# Mutating a nanobody against a DUF2218 protein

The target was a DUF2218 domain-containing protein from Actinomycetes.

Target sequence: MIESVATVTTDRPERYLKQLVSHLGREVDAEQSEDGHSGALIFSSGNCALSAEPGMLRLTARAQDDERLAAVETVVARHLVRFGEKDALVVVWSAAMEV

Starting nanobody, numbered sequentially rather than by an antibody scheme: QVQLQESGGGLVQPGGSLRLSCAASGFESDGWFLSWVRQAPGEGREWVSSIDVDDGSTYYADSVKGRFTIARDNVKNTLYLLMDSLKSDDTAVYYCARSLHPRFDFSSWGQGTQVTVSS

Predicted starting complex, target first:
């Protein structure tokens, strides 16, 4: 199991978290906490935990190998950047680490 | 609701050509891929090719590069697979599919069309 993290600066982290869960949840298993501050996306390639924190949205991608990790990273980032086009959201993933 | 239906399969000699079609309906164009995936008798599914429905980028398995061409007609919402230089190893049921990634996370499948390459 390997992991990478992205911290996305935004004034609206809960809104983007909800938007990711709502949109991708039509195709994959998705969960959101009652307070809207955490969530998860479950892909066949891996998963991504979502955490809405003050001034940022934290993304934690996990998968069994580099190819699958990159697939999770690409899917999540692609949709988030599209949703946040007006805010010019930037997603930069950390190096993959064993967990 | 996404609906996918393949057609154009048939019997062809080695070295021949065939064009597969996939009619897509109920399809939204943001963030998805359309793919061809094949399954030979008694084997698992093998990814063949994908196209990004937003920017038109194409992807191919090494086994088909240079022989197969994926294309999409955005007006008709039809996906094509142009197959040239066919080999017996290409014999399979060919499915079109919708996915979040070219090679992973397939969510919708057609019923398949049989392609048979025999001498």
């Amino acid at each position: 199991m390997i992991e990478s993290v992205a911290t996305v600066t935004t004034d609206r982290p809960e809104r983007y978290l909800k938007q990711l869960v709502s949109h991708l949840g039509r195709e994959v298993d998705a969960e959101q906490s009652e307070d809207g501050h955490s969530g998860a996306l479950i892909f066949s390639s891996g998963n991504c935990a979502l955490s809405a924190e003050p001034g940022m949205l934290r993304l934690t991608a996990r998968a069994q190998d580099d190819e699958r990790l990159a697939a999770v990273e690409t899917v999540v980032a692609r949709h988030l950047v599209r949703f946040g086009e007006k805010d010019a959201l930037v997603v930069v993933w950390s190096a993959a680490m064993e967990v | 609701q996404v609906q996918l239906q393949e057609s154009g399969g048939g019997l062809v000699q080695p070295g021949g050509s065939l064009r597969l079609s996939c009619a897509a309906s109920g399809f939204e164009s943001d963030g998805w891929f359309l793919s061809w995936v094949r399954q030979a008798p008694g084997e698992g599914r093998e990814w063949v090719s994908s196209i990004d429905v937003d920017d038109g980028s194409t992807y191919y398995a090494d086994s088909v590069k240079g022989r197969f061409t994926i294309a999409r007609d955005n007006v008709k919402n039809t996906l094509y697979l142009l197959m040239d230089s066919l080999k017996s190893d290409d014999t399979a049921v060919y499915y079109c599919a919708r996915s979040l990634h070219p090679r992973f996370d397939f969510s919708s499948w057609g019923q398949g069309t049989q392609v048979t390459v025999s001498s």

All structures and outcomes here were predicted by computation, and none was measured in the lab.

## 1. Phe104→Tyr

The calculation was indifferent to Phe104→Tyr, in the binder's CDR3 loop, so the starting design remained the incumbent, the best design so far. Either ring lay against the target's Ser45, Glu67, Arg68 and Ala71. The tyrosine hydroxyl added a hydrogen bond to Glu67, which may have been worth little more than the bonds to water it replaced.

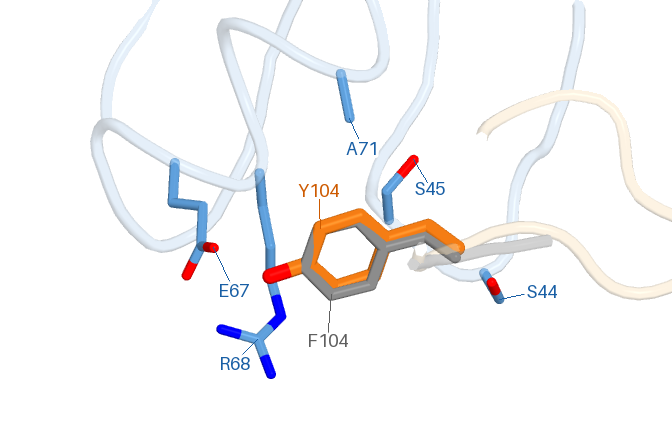
Phe104→Tyr, with the old side chain in gray, the new one in orange, and target residues Ser44, Ser45, Glu67, Arg68 and Ala71 in blue. Here and below, any dashes link polar atoms that lie close in one sampled model; only those that persist from model to model count as bonds in the text.

## 2. Gly31→Glu + Phe33→Tyr

The CDR1 pair Gly31→Glu + Phe33→Tyr came out about level with the incumbent and was not kept. Gly31 had only grazed the target, whereas Glu31 hydrogen-bonded to its His79 and formed a salt bridge with its Arg82. Tyr33 kept the ring contact with target Arg78 and added a hydrogen bond. Again, extra polar contacts brought no clear gain.

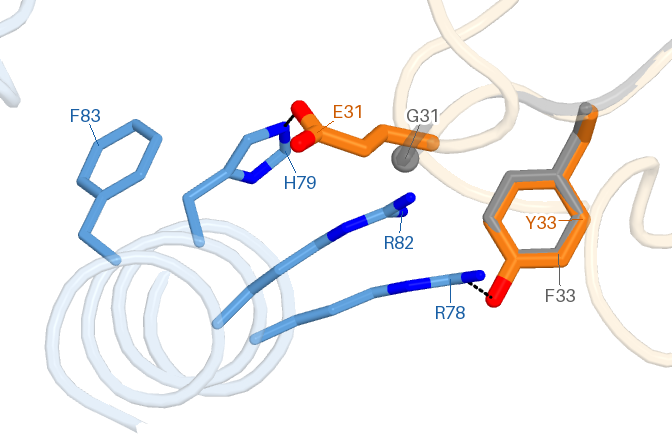
Gly31→Glu + Phe33→Tyr beside target Arg78, His79, Arg82 and Phe83.

## 3. Gly31→Tyr

Gly31→Tyr was neither favored nor disfavored. The new ring reached the target's His23, His79 and Arg82, so there was evidently room for a large side chain, but filling that room did not displace the incumbent.

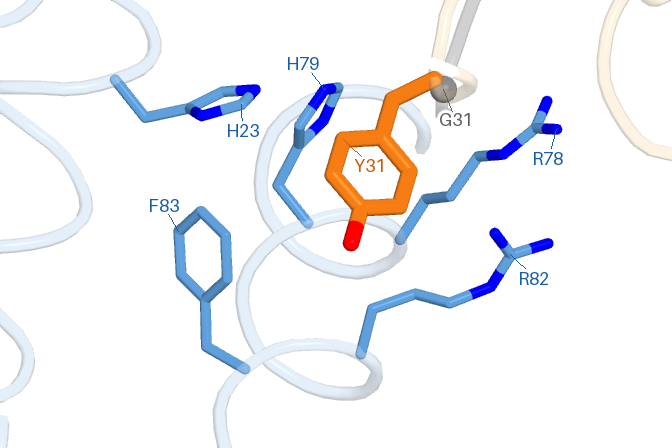
Gly31→Tyr with target His23, Arg78, His79, Arg82 and Phe83.

## 4. Val53→Leu + Phe104→Tyr

Val53→Leu + Phe104→Tyr made no appreciable difference and was set aside. Position 53, in CDR2, had no lasting contact with the target as either residue. Tyr104 again bonded to target Glu67, while the binder's Asp105 lost its hydrogen bond to the backbone of target Ser45.

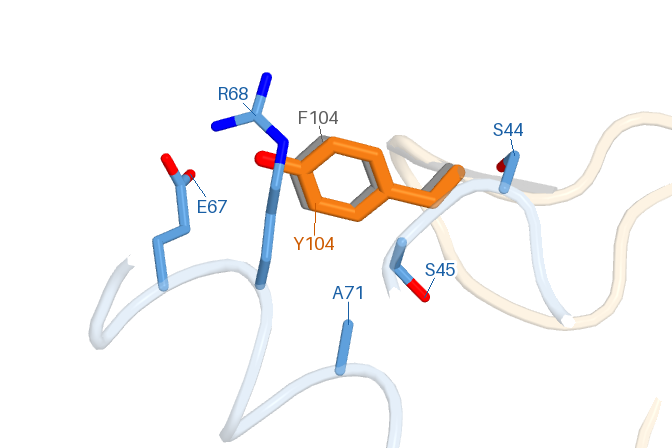
Phe104→Tyr among target Ser44, Ser45, Glu67, Arg68 and Ala71.

## 5. Arg103→Lys + Ser107→Val

The calculation strongly favored Arg103→Lys + Ser107→Val, and this CDR3 variant became the incumbent. Lys103 preserved arginine's salt bridge to target Glu67. At position 107, serine's hydrogen bond to target Glu27 gave way to valine resting against that residue. The binder's Asp105 also lost a hydrogen bond from its backbone to target Ser44.

Glutamate has a nonpolar stem below its charged tip, which may suit valine. Because the mutations arrived together, however, neither could be given the credit alone.

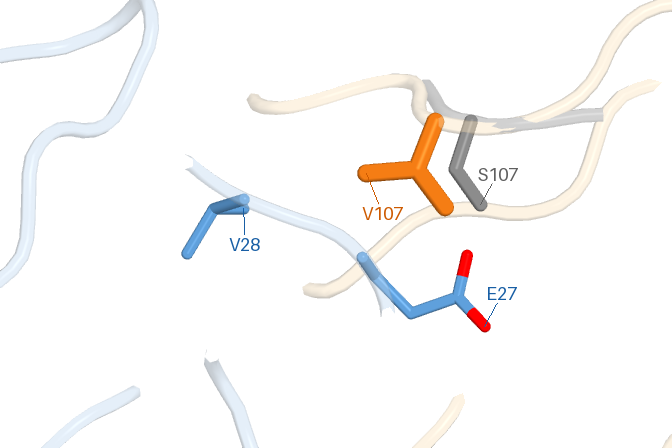
Ser107→Val next to target Glu27 and Val28.

## 6. Glu28→Asp

Glu28→Asp left the prediction essentially unchanged, and the incumbent stayed. The mutation shortened a CDR1 side chain while keeping its charge, and neither version engaged the target consistently.

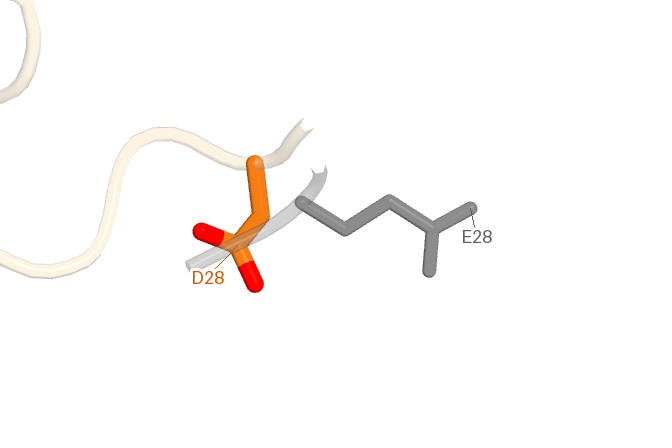
Glu28→Asp, with no target residue near enough to draw.

## 7. Trp32→Phe

Trp32→Phe was favored by the calculation and joined Lys103 and Val107 in the incumbent. Both rings leaned on target Glu27, but with phenylalanine the backbone of neighboring Gly31 gained hydrogen bonds to target Arg78 and His79. The smaller ring may have let CDR1 settle closer to the helix carrying those residues.

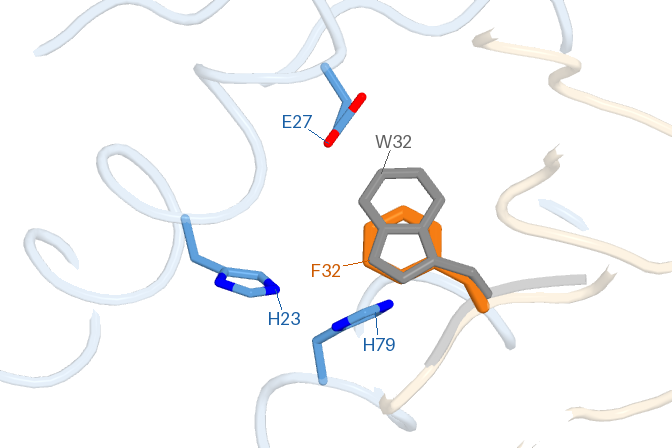
Trp32→Phe with target His23, Glu27 and His79.

## 8. Leu100→Thr

Leu100→Thr, in CDR3, was strongly disfavored. Leucine had sat against a hydrophobic patch formed by target Phe43 and Val75, and threonine reached only Val75. In CDR1, Gly31 lost its new backbone hydrogen bonds and Phe33 lost contact with target Arg78. A shorter, more polar side chain probably covered the patch poorly, with effects that spread to another loop.

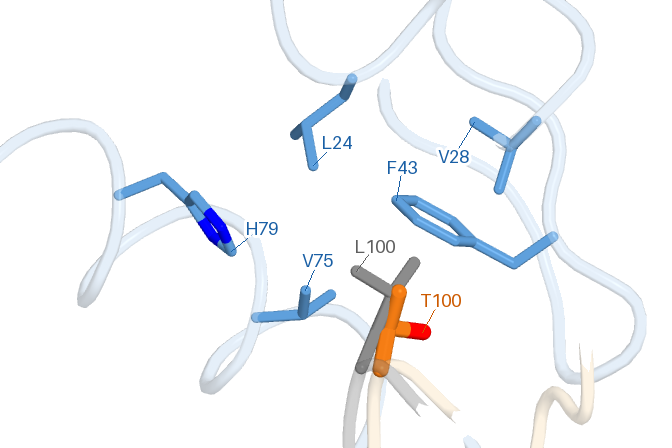
Leu100→Thr amid target Leu24, Val28, Phe43, Val75 and His79.

## 9. Leu100→Ile

The calculation disfavored Leu100→Ile too, though less severely. Isoleucine still touched target Phe43 and Val75. Nearby, the binder's His101 gained contact with Val75, while its Asp105 lost contact with Phe43. Since leucine and isoleucine are equal in size and both nonpolar, shape was the likely problem: isoleucine, like threonine, branches right beside the backbone.

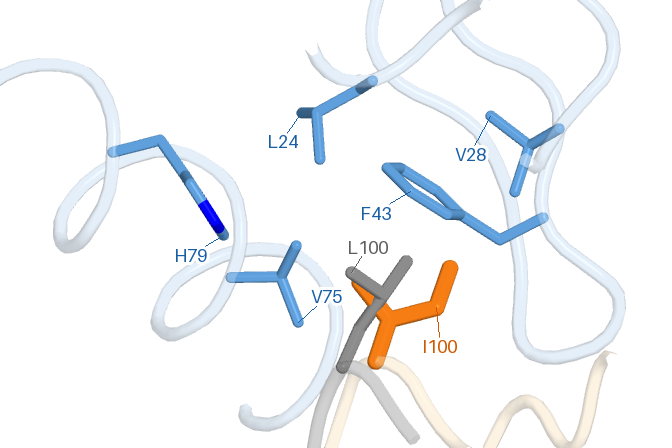
Leu100→Ile with target Leu24, Val28, Phe43, Val75 and His79.

## 10. Val107→Lys

Val107→Lys was heavily disfavored relative to the incumbent. A positive charge near target Glu27 might look attractive, but lysine formed no salt bridge and only brushed Glu27 and Val28, giving up valine's closer fit. Contacts also shifted around the binder's Leu100 and Asp105. The binder's Arg98 already paired with Glu27, so another long, positive side chain may have had little to offer.

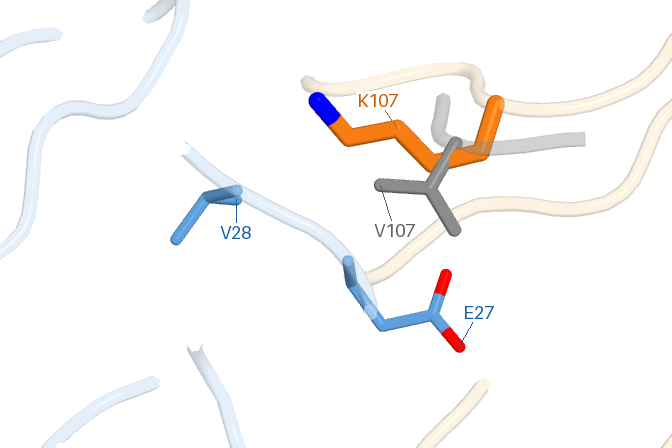
Val107→Lys beside target Glu27 and Val28.

## 11. Phe104→Thr

With Phe104→Thr, the calculation favored the incumbent. The phenyl ring had spanned target Ser45, Glu67, Arg68 and Ala71, a surface that threonine hardly reached. The binder's Lys103 also lost its salt bridge to Glu67, and its Asp105 lost contact with target Phe43. Although other contacts appeared nearby, the result suggested that a broad ring helped seat this stretch of CDR3.

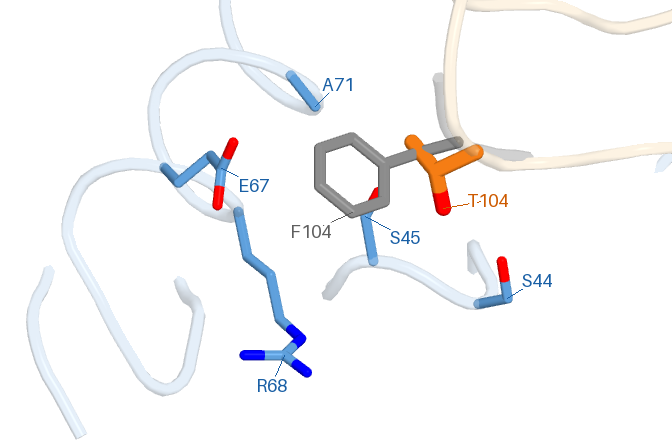
Phe104→Thr with target Ser44, Ser45, Glu67, Arg68 and Ala71.

## 12. Phe104→Tyr

Phe104→Tyr, now made on the updated incumbent, again drew no preference from the calculation. Tyrosine kept the ring's contacts and added its hydrogen bond to target Glu67. Set beside the threonine variant, this implied that the ring mattered and the hydroxyl was optional. Phe104 stayed.

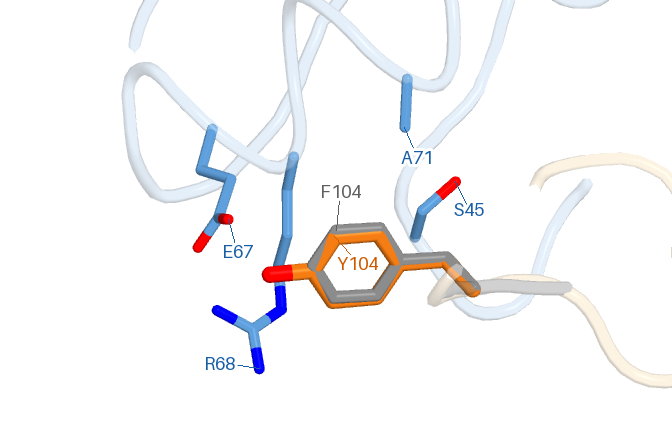
Phe104→Tyr against target Ser45, Glu67, Arg68 and Ala71.

## 13. Leu100→Met + Ser108→His

Leu100→Met + Ser108→His roughly tied with the incumbent and was not carried forward. Methionine retained target Phe43 and Val75 and extended to Leu24 and Val28. His108 skimmed target Glu27, where serine had made no regular contact. In CDR1, the backbones of Ser29 and Asp30 gained hydrogen bonds to target Arg82, while Gly31 lost its bond to His79.

The tie was consistent with position 100 accepting a flexible hydrophobic chain that does not branch beside the backbone, though methionine was never tried alone.

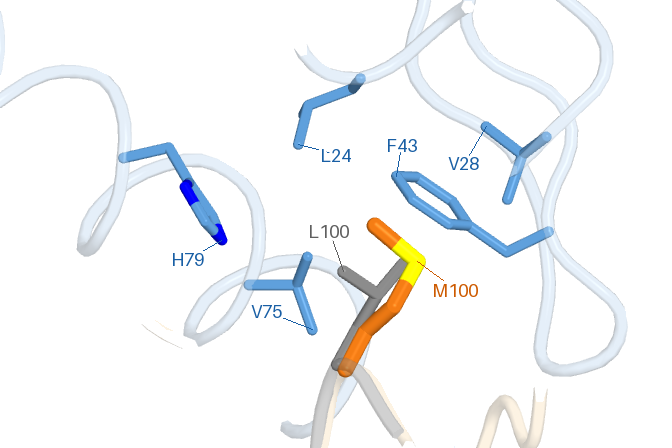
Leu100→Met among target Leu24, Val28, Phe43, Val75 and His79.

## 14. Phe32→Trp + Val107→Lys

Phe32→Trp + Val107→Lys was disfavored by a wide margin. Tryptophan still met target Glu27, but lysine again made only glancing contact, and the binder's Gly31 lost its hydrogen bond to target His79. Lys107 alone had caused a large setback in variant 10, and restoring the bigger ring did not rescue it.

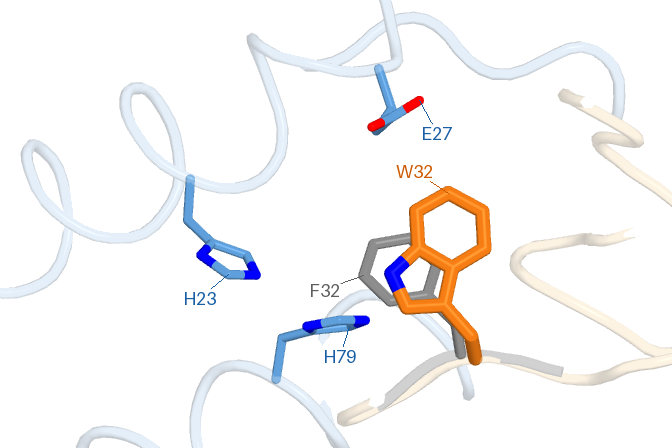
Phe32→Trp near target His23, Glu27 and His79.

## 15. Leu100→Trp + Asp105→Tyr

The calculation strongly disfavored Leu100→Trp + Asp105→Tyr. It could not place this variant reliably on the target, so the new contacts were unknown. In the incumbent, Leu100 covered the hydrophobic patch, while Asp105 touched target Phe43 and hydrogen-bonded to the side chains and backbone of Ser44 and Ser45. Bulky rings could have crowded the patch, broken that polar network, or both.

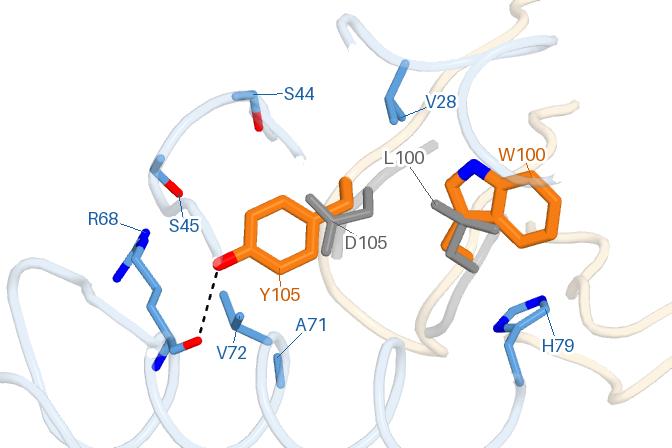
Leu100→Trp + Asp105→Tyr with target Val28, Ser44, Ser45, Arg68, Ala71, Val72 and His79.

## 16. Pro102→Phe

Pro102→Phe was favored, and the incumbent took it on alongside Phe32, Lys103 and Val107. Neither residue at this CDR3 position held a stable contact with the target, although neighboring Lys103 now nestled against its salt-bridge partner, target Glu67. The contacts did little to explain the gain. Removing proline's backbone constraint may have let the loop adjust.

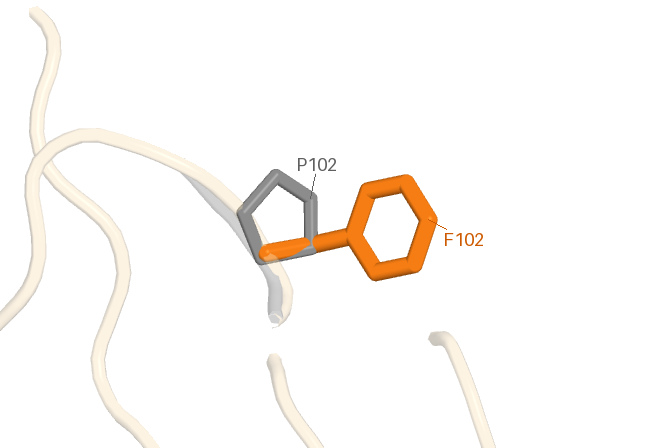
Pro102→Phe, with no target residue close enough to show.

## 17. Leu100→Ile

Repeated on the new incumbent, Leu100→Ile was once more disfavored. This time isoleucine kept target Phe43 but lost Val75, which the binder's His101 picked up. New CDR1 contacts with target His23 and Leu24 did not compensate. The same outcome in two backgrounds strengthened the inference that branching beside the backbone suited this site poorly.

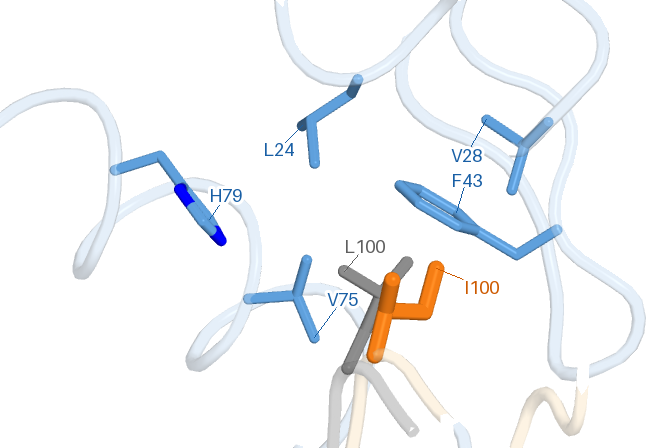
Leu100→Ile beside target Leu24, Val28, Phe43, Val75 and His79.

## 18. Phe32→Trp + Val107→Thr

The calculation favored the incumbent over Phe32→Trp + Val107→Thr. Both positions still lay against target Glu27, so the contacts offered no explanation. Threonine resembles valine with a hydroxyl in place of a methyl group, but its own effect was unclear, since undoing the gain of variant 7 could have accounted for the loss.

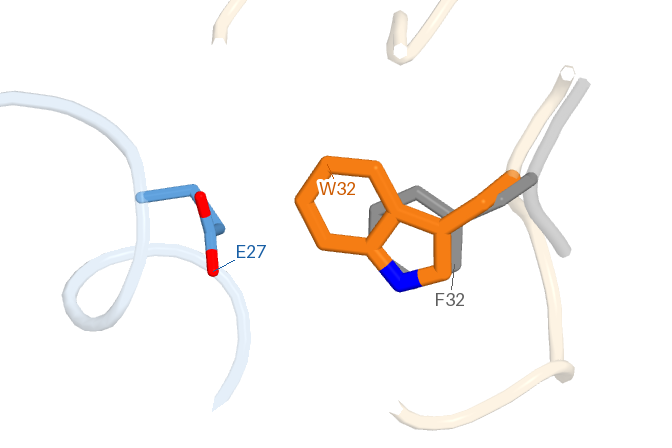
Phe32→Trp next to target Glu27.

## 19. His101→Ser

His101→Ser, in CDR3, was disfavored and dropped. Serine kept histidine's contact with target Ala71, and the binder's Glu28 even gained a salt bridge to target Arg26. The contacts did not account for the result, though the smaller side chain may have covered less of the helix.

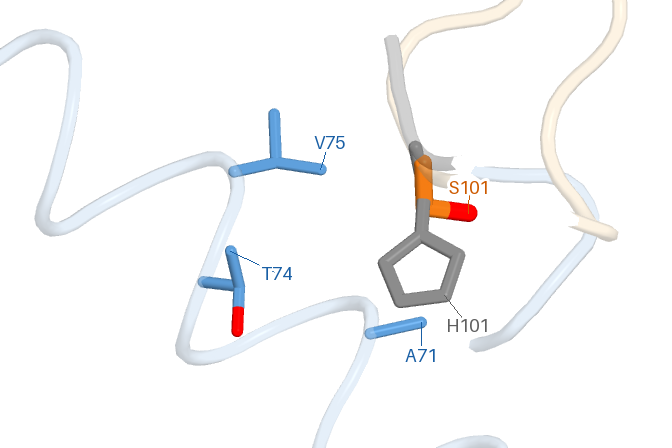
His101→Ser with target Ala71, Thr74 and Val75.

## The best design and what this target wants

The best design was variant 16, carrying Trp32→Phe + Pro102→Phe + Arg103→Lys + Ser107→Val. The calculation strongly favored it over the start and modelled its interface with confidence.

Final sequence: QVQLQESGGGLVQPGGSLRLSCAASGFESDGFFLSWVRQAPGEGREWVSSIDVDDGSTYYADSVKGRFTIARDNVKNTLYLLMDSLKSDDTAVYYCARSLHFKFDFVSWGQGTQVTVSS

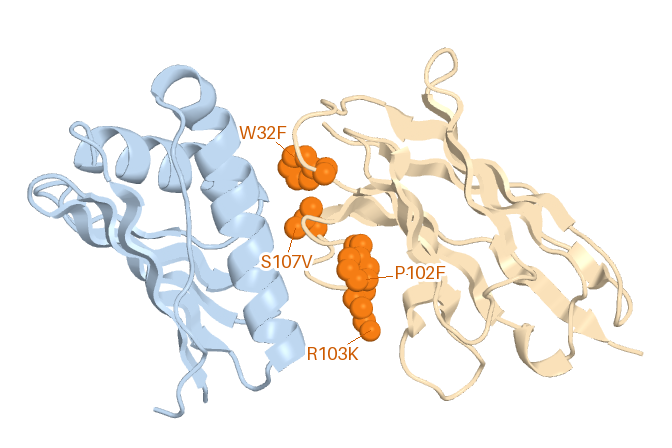
The whole final complex, with the target in pale blue, the binder in pale orange, and side chains that differ from the start as orange spheres.

The predictions favored an interface built around CDR3: leucine at 100 on the target's Phe43 and Val75, histidine over serine at 101, and an aromatic ring at 104 across Ser45, Glu67, Arg68 and Ala71. Beside target Glu27, they preferred phenylalanine to tryptophan at 32 and compact valine to lysine at 107. They also favored phenylalanine over proline at 102, perhaps through loop shape.

Charged binder residues completed the modelled interface. Arg98 paired with target Glu27, Lys103 with Glu67, Asp52 with Arg78, and Asp54 with Arg78 and Arg82, while Asp105 held the Ser44–Ser45 loop. None of these was mutated alone, so their individual worth remained open. The same was true of Phe33, which lay against target Arg78.

The changes to avoid, by these predictions, were isoleucine or threonine at 100, lysine at 107, loss of the ring at 104, and bulky aromatics at 100 and 105 together. Variants that added side-chain hydrogen bonds at 31, 33 or 104 earned nothing clear, suggesting that a well-fitting shape counted for more on this surface than additional polar contacts.